The starting design was a 70-residue helical minibinder set against a bacterial NAD(P)-binding domain-containing protein.

Target sequence: MPALVVGADTPQGAKIIDALTQRDGDLRAFVSTSDARGHLLARGIPAANGDVSDGSHVGGAAYGAFCVICVSTATHDERERAFAGTPEAVVAQWADGFKDAGVARIIWVSCDDVDGSALADIGAEFVSIVFDKTAPSRVLHLVDADTV

Starting binder: SNEEVEAIVERLAREFGLDDEQRFDLQIFAHVLARRKDAEEVRSRLADGIPLLSPELIERVVAAIQRLLR

Folding the sequences together gives this model.
């Protein structure tokens, strides 16, 4: 089942990407710079780069994905705030995009105190985990779990 | 519908011989266009995020999506 990592160019997202390369499913990424996209493409991982506050762009990247992994650190990218002025407003943009894309599962990876709860109400399975040394392995398990 | 947009994406990806990275760019552009319905706005907002799409392919997908949205 295809999976998308939003924030794949954050330190936490990079570790999650590394863990997810161990599975047989398609893996895709959303990043904030062309350099980060280039590094992922060099590894054979399709990647989009764009404004994380743009829910239409993030949602377009999520189409066809069963599961989206959202790294809370990505909501702090102040370089690209055209569509949302706060981290929680960025999360709301993601919620709209994932609802439009028909995403079935969302894994919120909490690396700080940003509130991810807007993602819990879009009709997808929702699970929140706190990032720690075990989080990449837990995400790997949750992506392929029957239910969460 | 998302299914109709995806059918256009699959047809054009096959016709143009796109690899996985190019196909991902096309998917993003097509689905964003279907939601926003303004090709010039979408081109402007995504310009740095879809660098692998040729101008010919962009014109083809715009025409197909606009026909779908009538």
């Amino acid at each position: 089942m295809p999976a998308l990592v939003v924030g794949a160019d954050t330190p936490q997202g990079a570790k999650i990407i590394d863990a997810l390369t161990q599975r047989d499913g398609d893996l895709r990424a959303f990043v904030s710079t062309s350099d980060a996209r280039g590094h992922l493409l060099a590894r054979g991982i399709p990647a989009a780069n764009g404004d994380v506050s743009d829910g239409s762009h993030v949602g377009g990247a999520a189409y066809g994905a069963f599961c989206v992994i959202c790294v809370s650190t990505a909501t702090h990218d102040e370089r690209e705030r055209a569509f949302a002025g706060t981290p929680e407003a960025v999360v709301a943009q993601w919620a709209d995009g994932f609802k439009d894309a028909g995403v079935a599962r969302i894994i919120w990876v909490s690396c700080d105190d940003v509130d991810g709860s807007a993602l819990a109400d879009i009709g997808a399975e929702f699970v929140s985990i706190v990032f720690d040394k075990t989080a990449p392995s837990r995400v790997l398990h949750l992506v392929d779990a029957d239910t969460v | 519908s998302n299914e109709e947009v995806e059918a256009i994406v699959e047809r054009l990806a096959r016709e143009f011989g796109l690899d996985d990275e190019q196909r991902f760019d096309l998917q993003i552009f097509a689905h964003v266009l279907a939601r926003r319905k303004d090709a010039e706005e979408v081109r402007s907002r995504l310009a740095d995020g879809i660098p692998l799409l040729s101008p010919e392919l962009i014109e083809r997908v715009v025409a197909a999506i606009q026909r779908l949205l009538r």

All structures and effects on binding described here were computed, not measured in a laboratory.

The binder's second helix made most of the interface. Its F24 lay against target R28, P46, A47, A48 and A61, its I28 covered target G60 and A61, and its Q27 hydrogen-bonded to the backbone of target G60 and Y63. Binder D25 and R36 formed salt bridges with target R37 and D54, respectively. Binder N2, E6 and H31 gathered around target Y63, while R45 and L46 in the binder's third helix rested on target F83 and H57.

## Variant 1: R35->V

Against the starting design, R35->V was predicted to bind more strongly. The arginine in helix 2 had leaned on target D100 and hydrogen-bonded to its backbone, whereas valine settled against target S56. A compact side chain may have fitted here at less cost than a long, flexible one. This variant became the baseline, the design on which further edits were made.

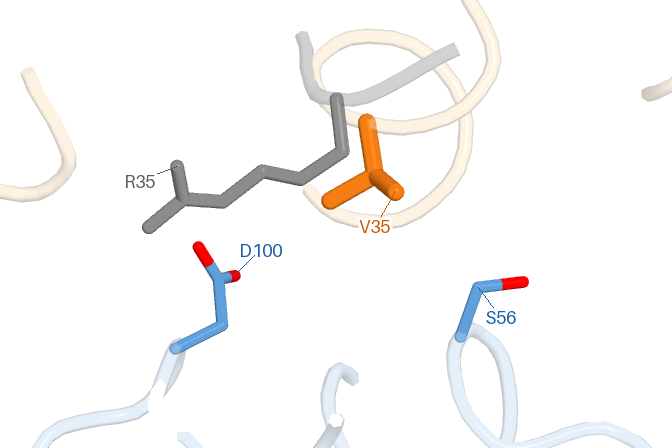
Binder R35->V near target S56 and D100, with the old side chain gray, the new one orange and target residues blue. The close-ups each come from a single predicted structure, whose polar contacts are dashed; the text follows the consensus of the predictions, so the two can differ.

## Variant 2: D25->E + A47->R

The binder next received D25->E + A47->R, and predicted binding improved. Glutamate kept the salt bridge to target R37, perhaps reaching it more comfortably with its extra methylene. Binder loop position 47 had no lasting target contact before or after, though neither edit can be credited alone. Binder R36 lost its bridge to target D54, and binder P51 left target R37. Both edits were carried forward.

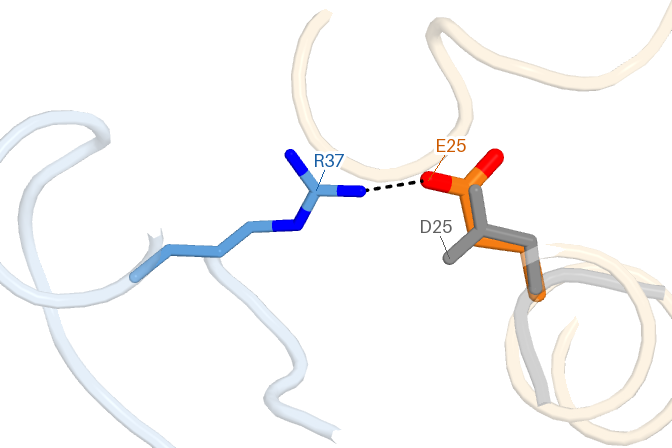
Binder D25->E beside target R37.

## Variant 3: I28->V

Introduced into the baseline, I28->V produced a large loss in modelled binding. Isoleucine had covered target G60 and A61, while valine reached only A61. Such small target residues leave the binder to supply the bulk, so removing one carbon probably loosened the fit. The baseline kept I28.

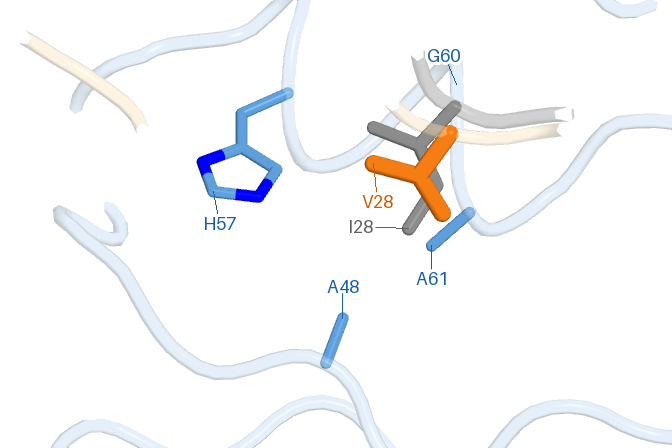
Binder I28->V with target A48, H57, G60 and A61.

## Variant 4: E3->I + F24->Y

E3->I + F24->Y gave a lower predicted affinity and was dropped. Binder position 3 only grazed target Y63 either way. Tyrosine at 24 added a hydrogen bond to the backbone of target A61 but lost contact with target A48, and binder E21 let go of target R37 and A47. The hydroxyl may have been awkward to accommodate, although it was not tested alone.

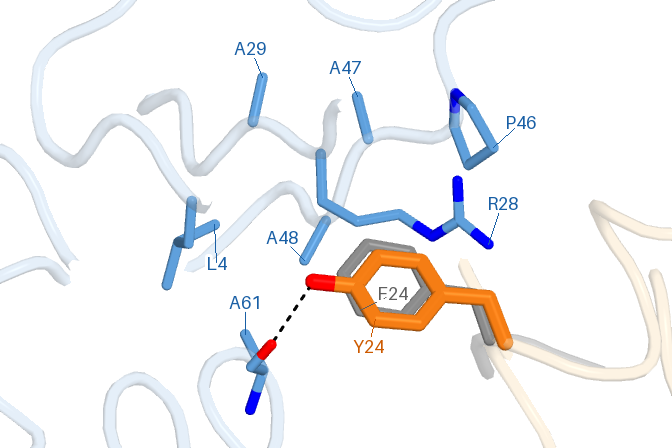
Binder F24->Y among target R28, P46, A47, A48 and A61.

## Variant 5: E25->D + H31->G

The computed affinity of E25->D + H31->G came out far behind the baseline, which stayed in place. Aspartate still bridged to target R37, but glycine gave up most of the histidine's contact with target Y63, and binder E6 also left that ring. Glycine tends to destabilize helices too, so lost packing, a looser helix and the shorter acid could each have contributed.

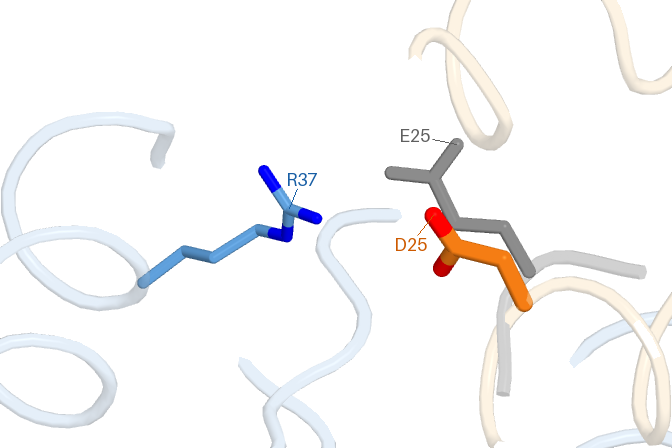
Binder E25->D beside target R37.

## Variant 6: I28->V + V35->R

Compared with the baseline, I28->V + V35->R was predicted to be much weaker and was discarded. Arginine formed a salt bridge with target D100 and a hydrogen bond to the backbone of target S56. However, binder V28 again missed target G60, and binder E21 lost target R37 and A47. I28->V alone had already caused a large loss, and the new polar contacts did not rescue it.

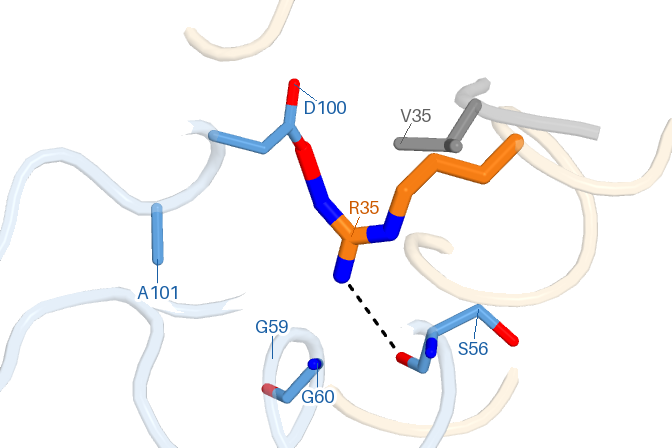
Binder V35->R with target S56, G59 and D100.

## Variant 7: E21->A

With the single edit E21->A, modelled binding declined. In the baseline, this helix 2 glutamate bridged to target R37, lay against target L41 and hydrogen-bonded to the backbone of target A47. Alanine only brushed target L41 and P46, suggesting that the position needed a side chain long enough to reach them. The edit was not kept.

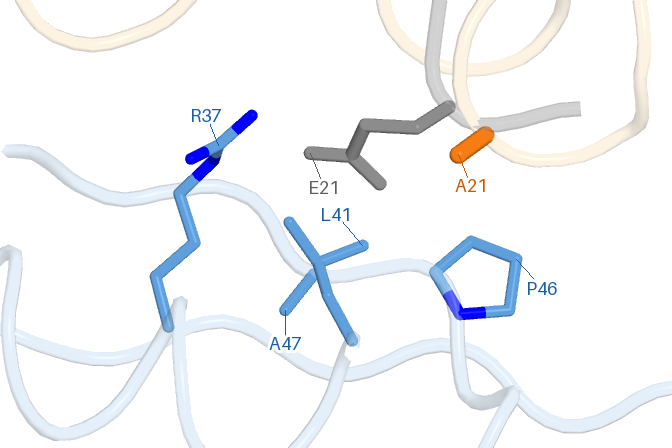
Binder E21->A with target R37, L41, P46 and A47.

## Variant 8: D20->K + V35->R

Added to the baseline, D20->K + V35->R produced a loss in predicted binding and was set aside. Lysine made fuller contact with target P46 than aspartate had, and arginine paired with target D100. Those gains do not explain the result, although it agreed with the preference for valine at binder position 35 in variant 1.

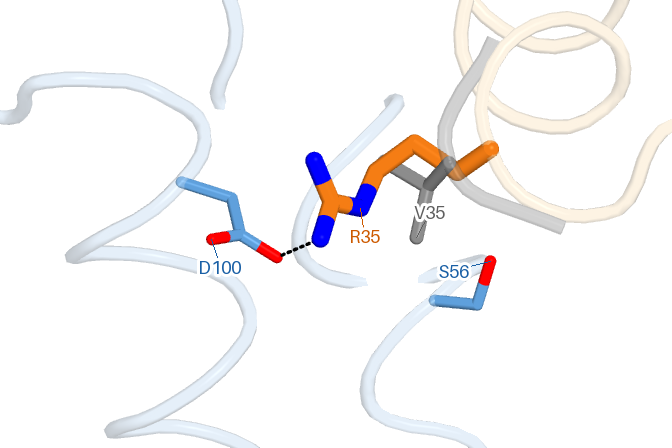
Binder V35->R near target S56 and D100.

## Variant 9: I28->V + D48->E

I28->V + D48->E left the computed affinity badly compromised, and neither edit was retained. Either acid at binder loop position 48 merely skimmed target N49. Binder V28 once more lost target G60, and binder E21 again lost its bridge to target R37. The resemblance to variant 3 made valine the likely cause.

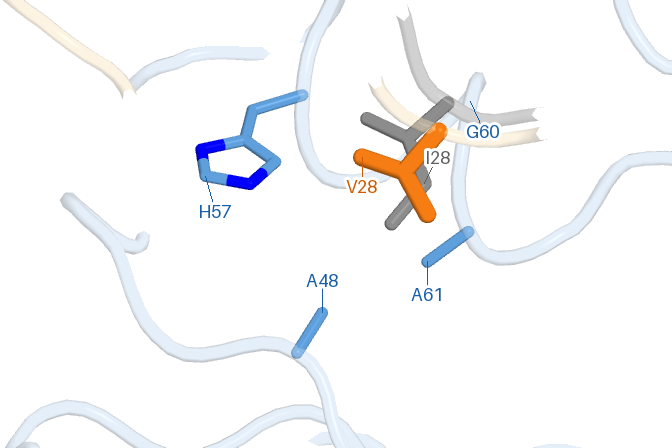
Binder I28->V facing target A48, H57, G60 and A61.

## Variant 10: R45->Q

In predicted affinity, R45->Q came out behind the baseline. The helix 3 arginine had both rested on target F83 and formed a salt bridge with target D54, and neutral glutamine kept only the first contact. Binder R36 picked up target D54, but apparently that did not make up for the missing charge. R45 stayed.

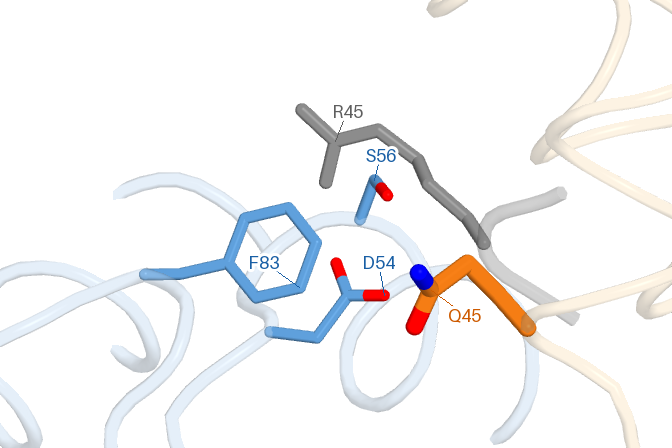
Binder R45->Q with target D54, S56 and F83.

## Variant 11: N2->D

Set against the baseline, N2->D was modelled as weaker and was dropped. Aspartate, at the start of helix 1, preserved the contacts with target Y63 but lost the hydrogen bond to the backbone of target D100. Unlike asparagine, its side chain cannot donate a hydrogen bond, and its negative charge may have been unwelcome near that acidic residue.

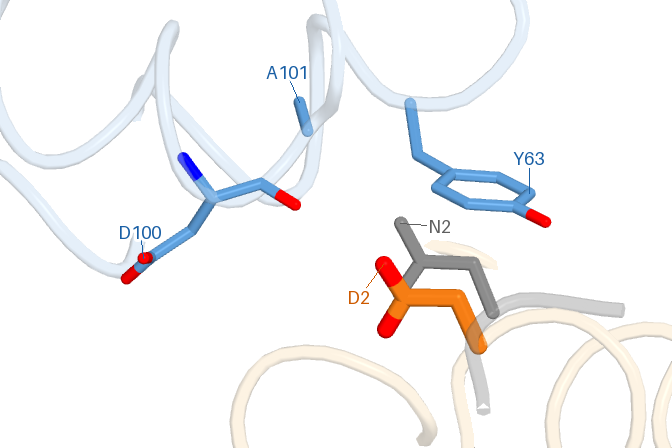
Binder N2->D with target Y63, D100 and A101.

## Variant 12: E21->L + R36->K

The next change was E21->L + R36->K, and the predicted outcome was an improvement. Leucine gave up the glutamate's polar contacts and lay against target L41 and P46, a good match for a nonpolar side chain. At the other end of helix 2, lysine bridged to target D54 and hydrogen-bonded to target S56, which arginine had scarcely reached.

Nearby, binder V35 replaced binder V32 against target S56, binder D48 settled onto target R37, and binder R45 lost its bridge to target D54. The gain could not be divided between the two edits, and both entered the baseline.

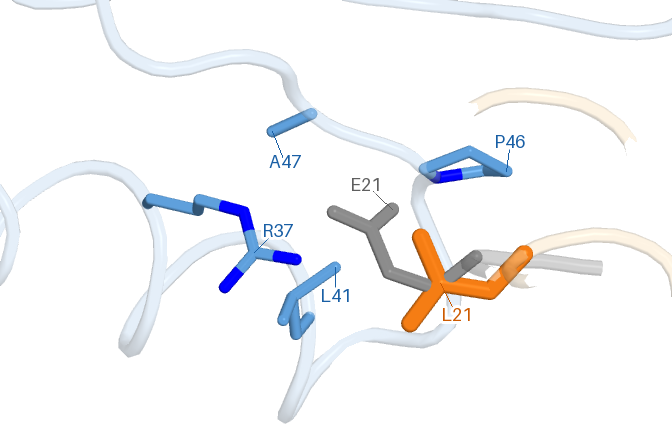
Binder E21->L with target R37, L41, P46 and A47.

## Variant 13: I28->V + D48->E

Introduced into the new baseline, I28->V + D48->E produced a loss in computed binding and was not kept. Binder D48 by now had a salt bridge to target R37 and a hydrogen bond to target N49. Glutamate lost both, though it gained a backbone hydrogen bond with R37. This time valine touched target G60 and A61 while isoleucine touched only A61, so lost contact with G60 could not explain every valine result.

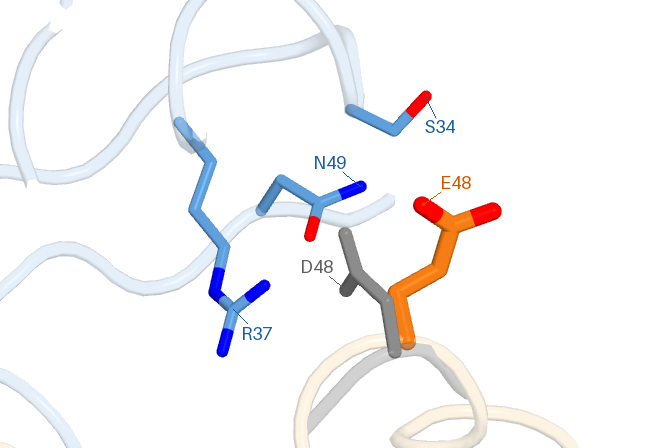
Binder D48->E with target S34, R37 and N49.

## Variant 14: E3->R + F24->L

E3->R + F24->L gave a sharply reduced predicted affinity and was discarded. Binder R3 made no persistent target contact. Leucine at 24 held only target P46, abandoning target R28, A47, A48 and A61. Losing the broad, flat aromatic ring was the likelier cause, though the edits were not separated.

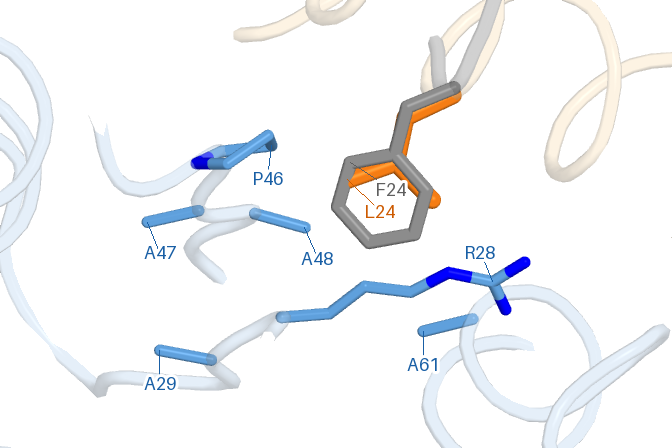
Binder F24->L among target R28, P46, A47, A48 and A61.

## Variant 15: E6->L + E25->D

The modelled affinity of E6->L + E25->D came out far behind, leaving the baseline unchanged. Leucine still touched target Y63 and aspartate still bridged to target R37, so the direct contacts explained little. Binder V35 and D48 did lose their packing against target S56 and R37, respectively. As in variant 5, the shorter acid may have strained the fit.

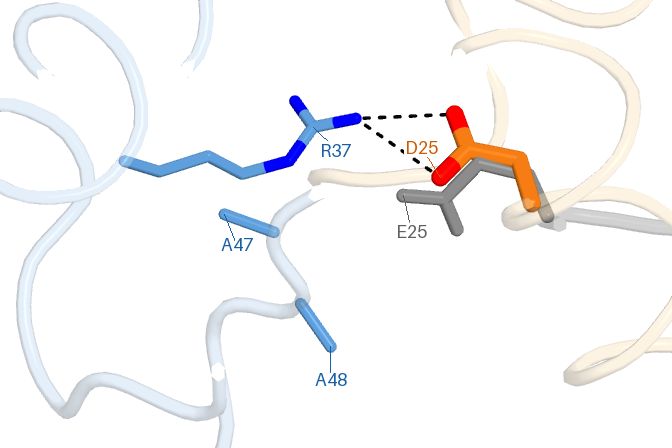
Binder E25->D with target R37, A47 and A48.

## Variant 16: E6->Q + L21->I

Relative to the baseline, E6->Q + L21->I was predicted to be far weaker and was set aside. Glutamine stayed on target Y63 and isoleucine on target L41 and P46, while binder P51 replaced binder D48 in packing against target R37. These contacts do not account for so large a drop. Isoleucine branches closer to the backbone than leucine and may have fitted less well.

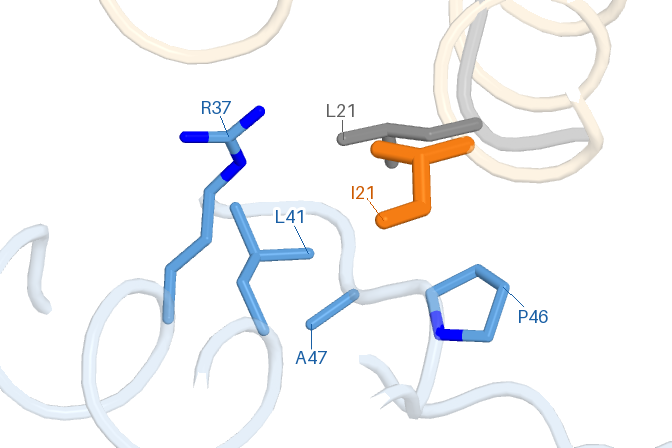
Binder L21->I with target R37, L41, P46 and A47.

## Variant 17: R45->G + L52->T

The binder then took R45->G + L52->T, and computed binding declined steeply. Glycine lost target F83, threonine in the loop lost leucine's faint contact with target R37, and binder L46 came off target H57. Glycine may have both removed an anchor and loosened helix 3. Neither edit was kept.

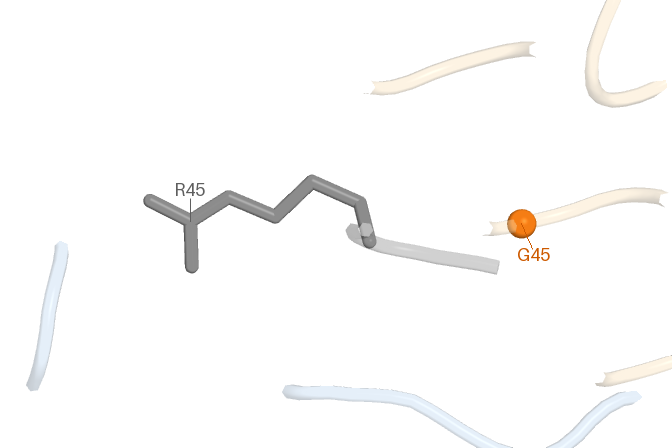
Binder R45->G, with the old binder laid onto the new pose and no target residue near enough to draw.

## Variant 18: N2->F + E6->F

Introduced into the baseline, N2->F + E6->F produced essentially no net change in predicted binding. Both rings lay against target Y63, and binder F2 traded asparagine's hydrogen bond to target D100 for packing against it. Binder H31 moved from target Y63 to G59 and G60. Gains and losses seemingly cancelled, and the baseline stood.

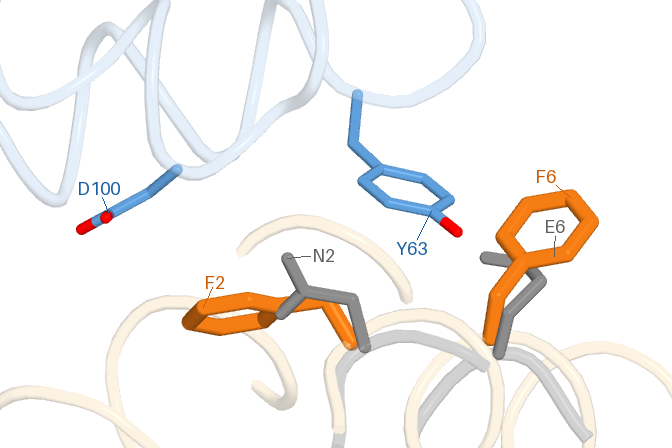
Binder N2->F + E6->F with target Y63 and D100.

## The final design and what the target favors

The best design was variant 12, which carried E21->L + D25->E + R35->V + R36->K + A47->R and was predicted to bind far better than the start.

Final binder: SNEEVEAIVERLAREFGLDDLQRFELQIFAHVLAVKKDAEEVRSRLRDGIPLLSPELIERVVAAIQRLLR

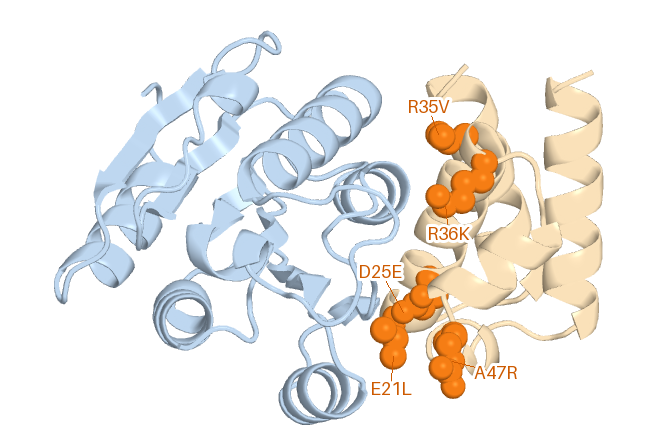
The final complex, with the target pale blue, the binder pale orange and side chains that differ from the start as orange spheres.

The predictions favored a closely fitting nonpolar face on binder helix 2: phenylalanine at 24 across the patch around target P46 and A48, isoleucine at 28 over target A61, leucine at 21 against target L41 and P46, and valine at 35 beside target S56. Around that face they favored complementary charges, with binder E25 and D48 at target R37 and binder K36 at target D54. Binder R45 on target F83 and binder N2, Q27 and H31 around target Y63 completed the interface, although the first helix tolerated a pair of phenylalanines.

Single edits argued against valine at binder position 28, alanine at 21, arginine at 35, glutamine at 45 and aspartate at 2. Paired edits argued, less certainly, against replacing binder F24, shortening E25, swapping L21 for isoleucine, or putting glycine at 31 or 45. Extra salt bridges did not reliably improve predicted binding, and side-chain size and shape appeared to matter at least as much as charge.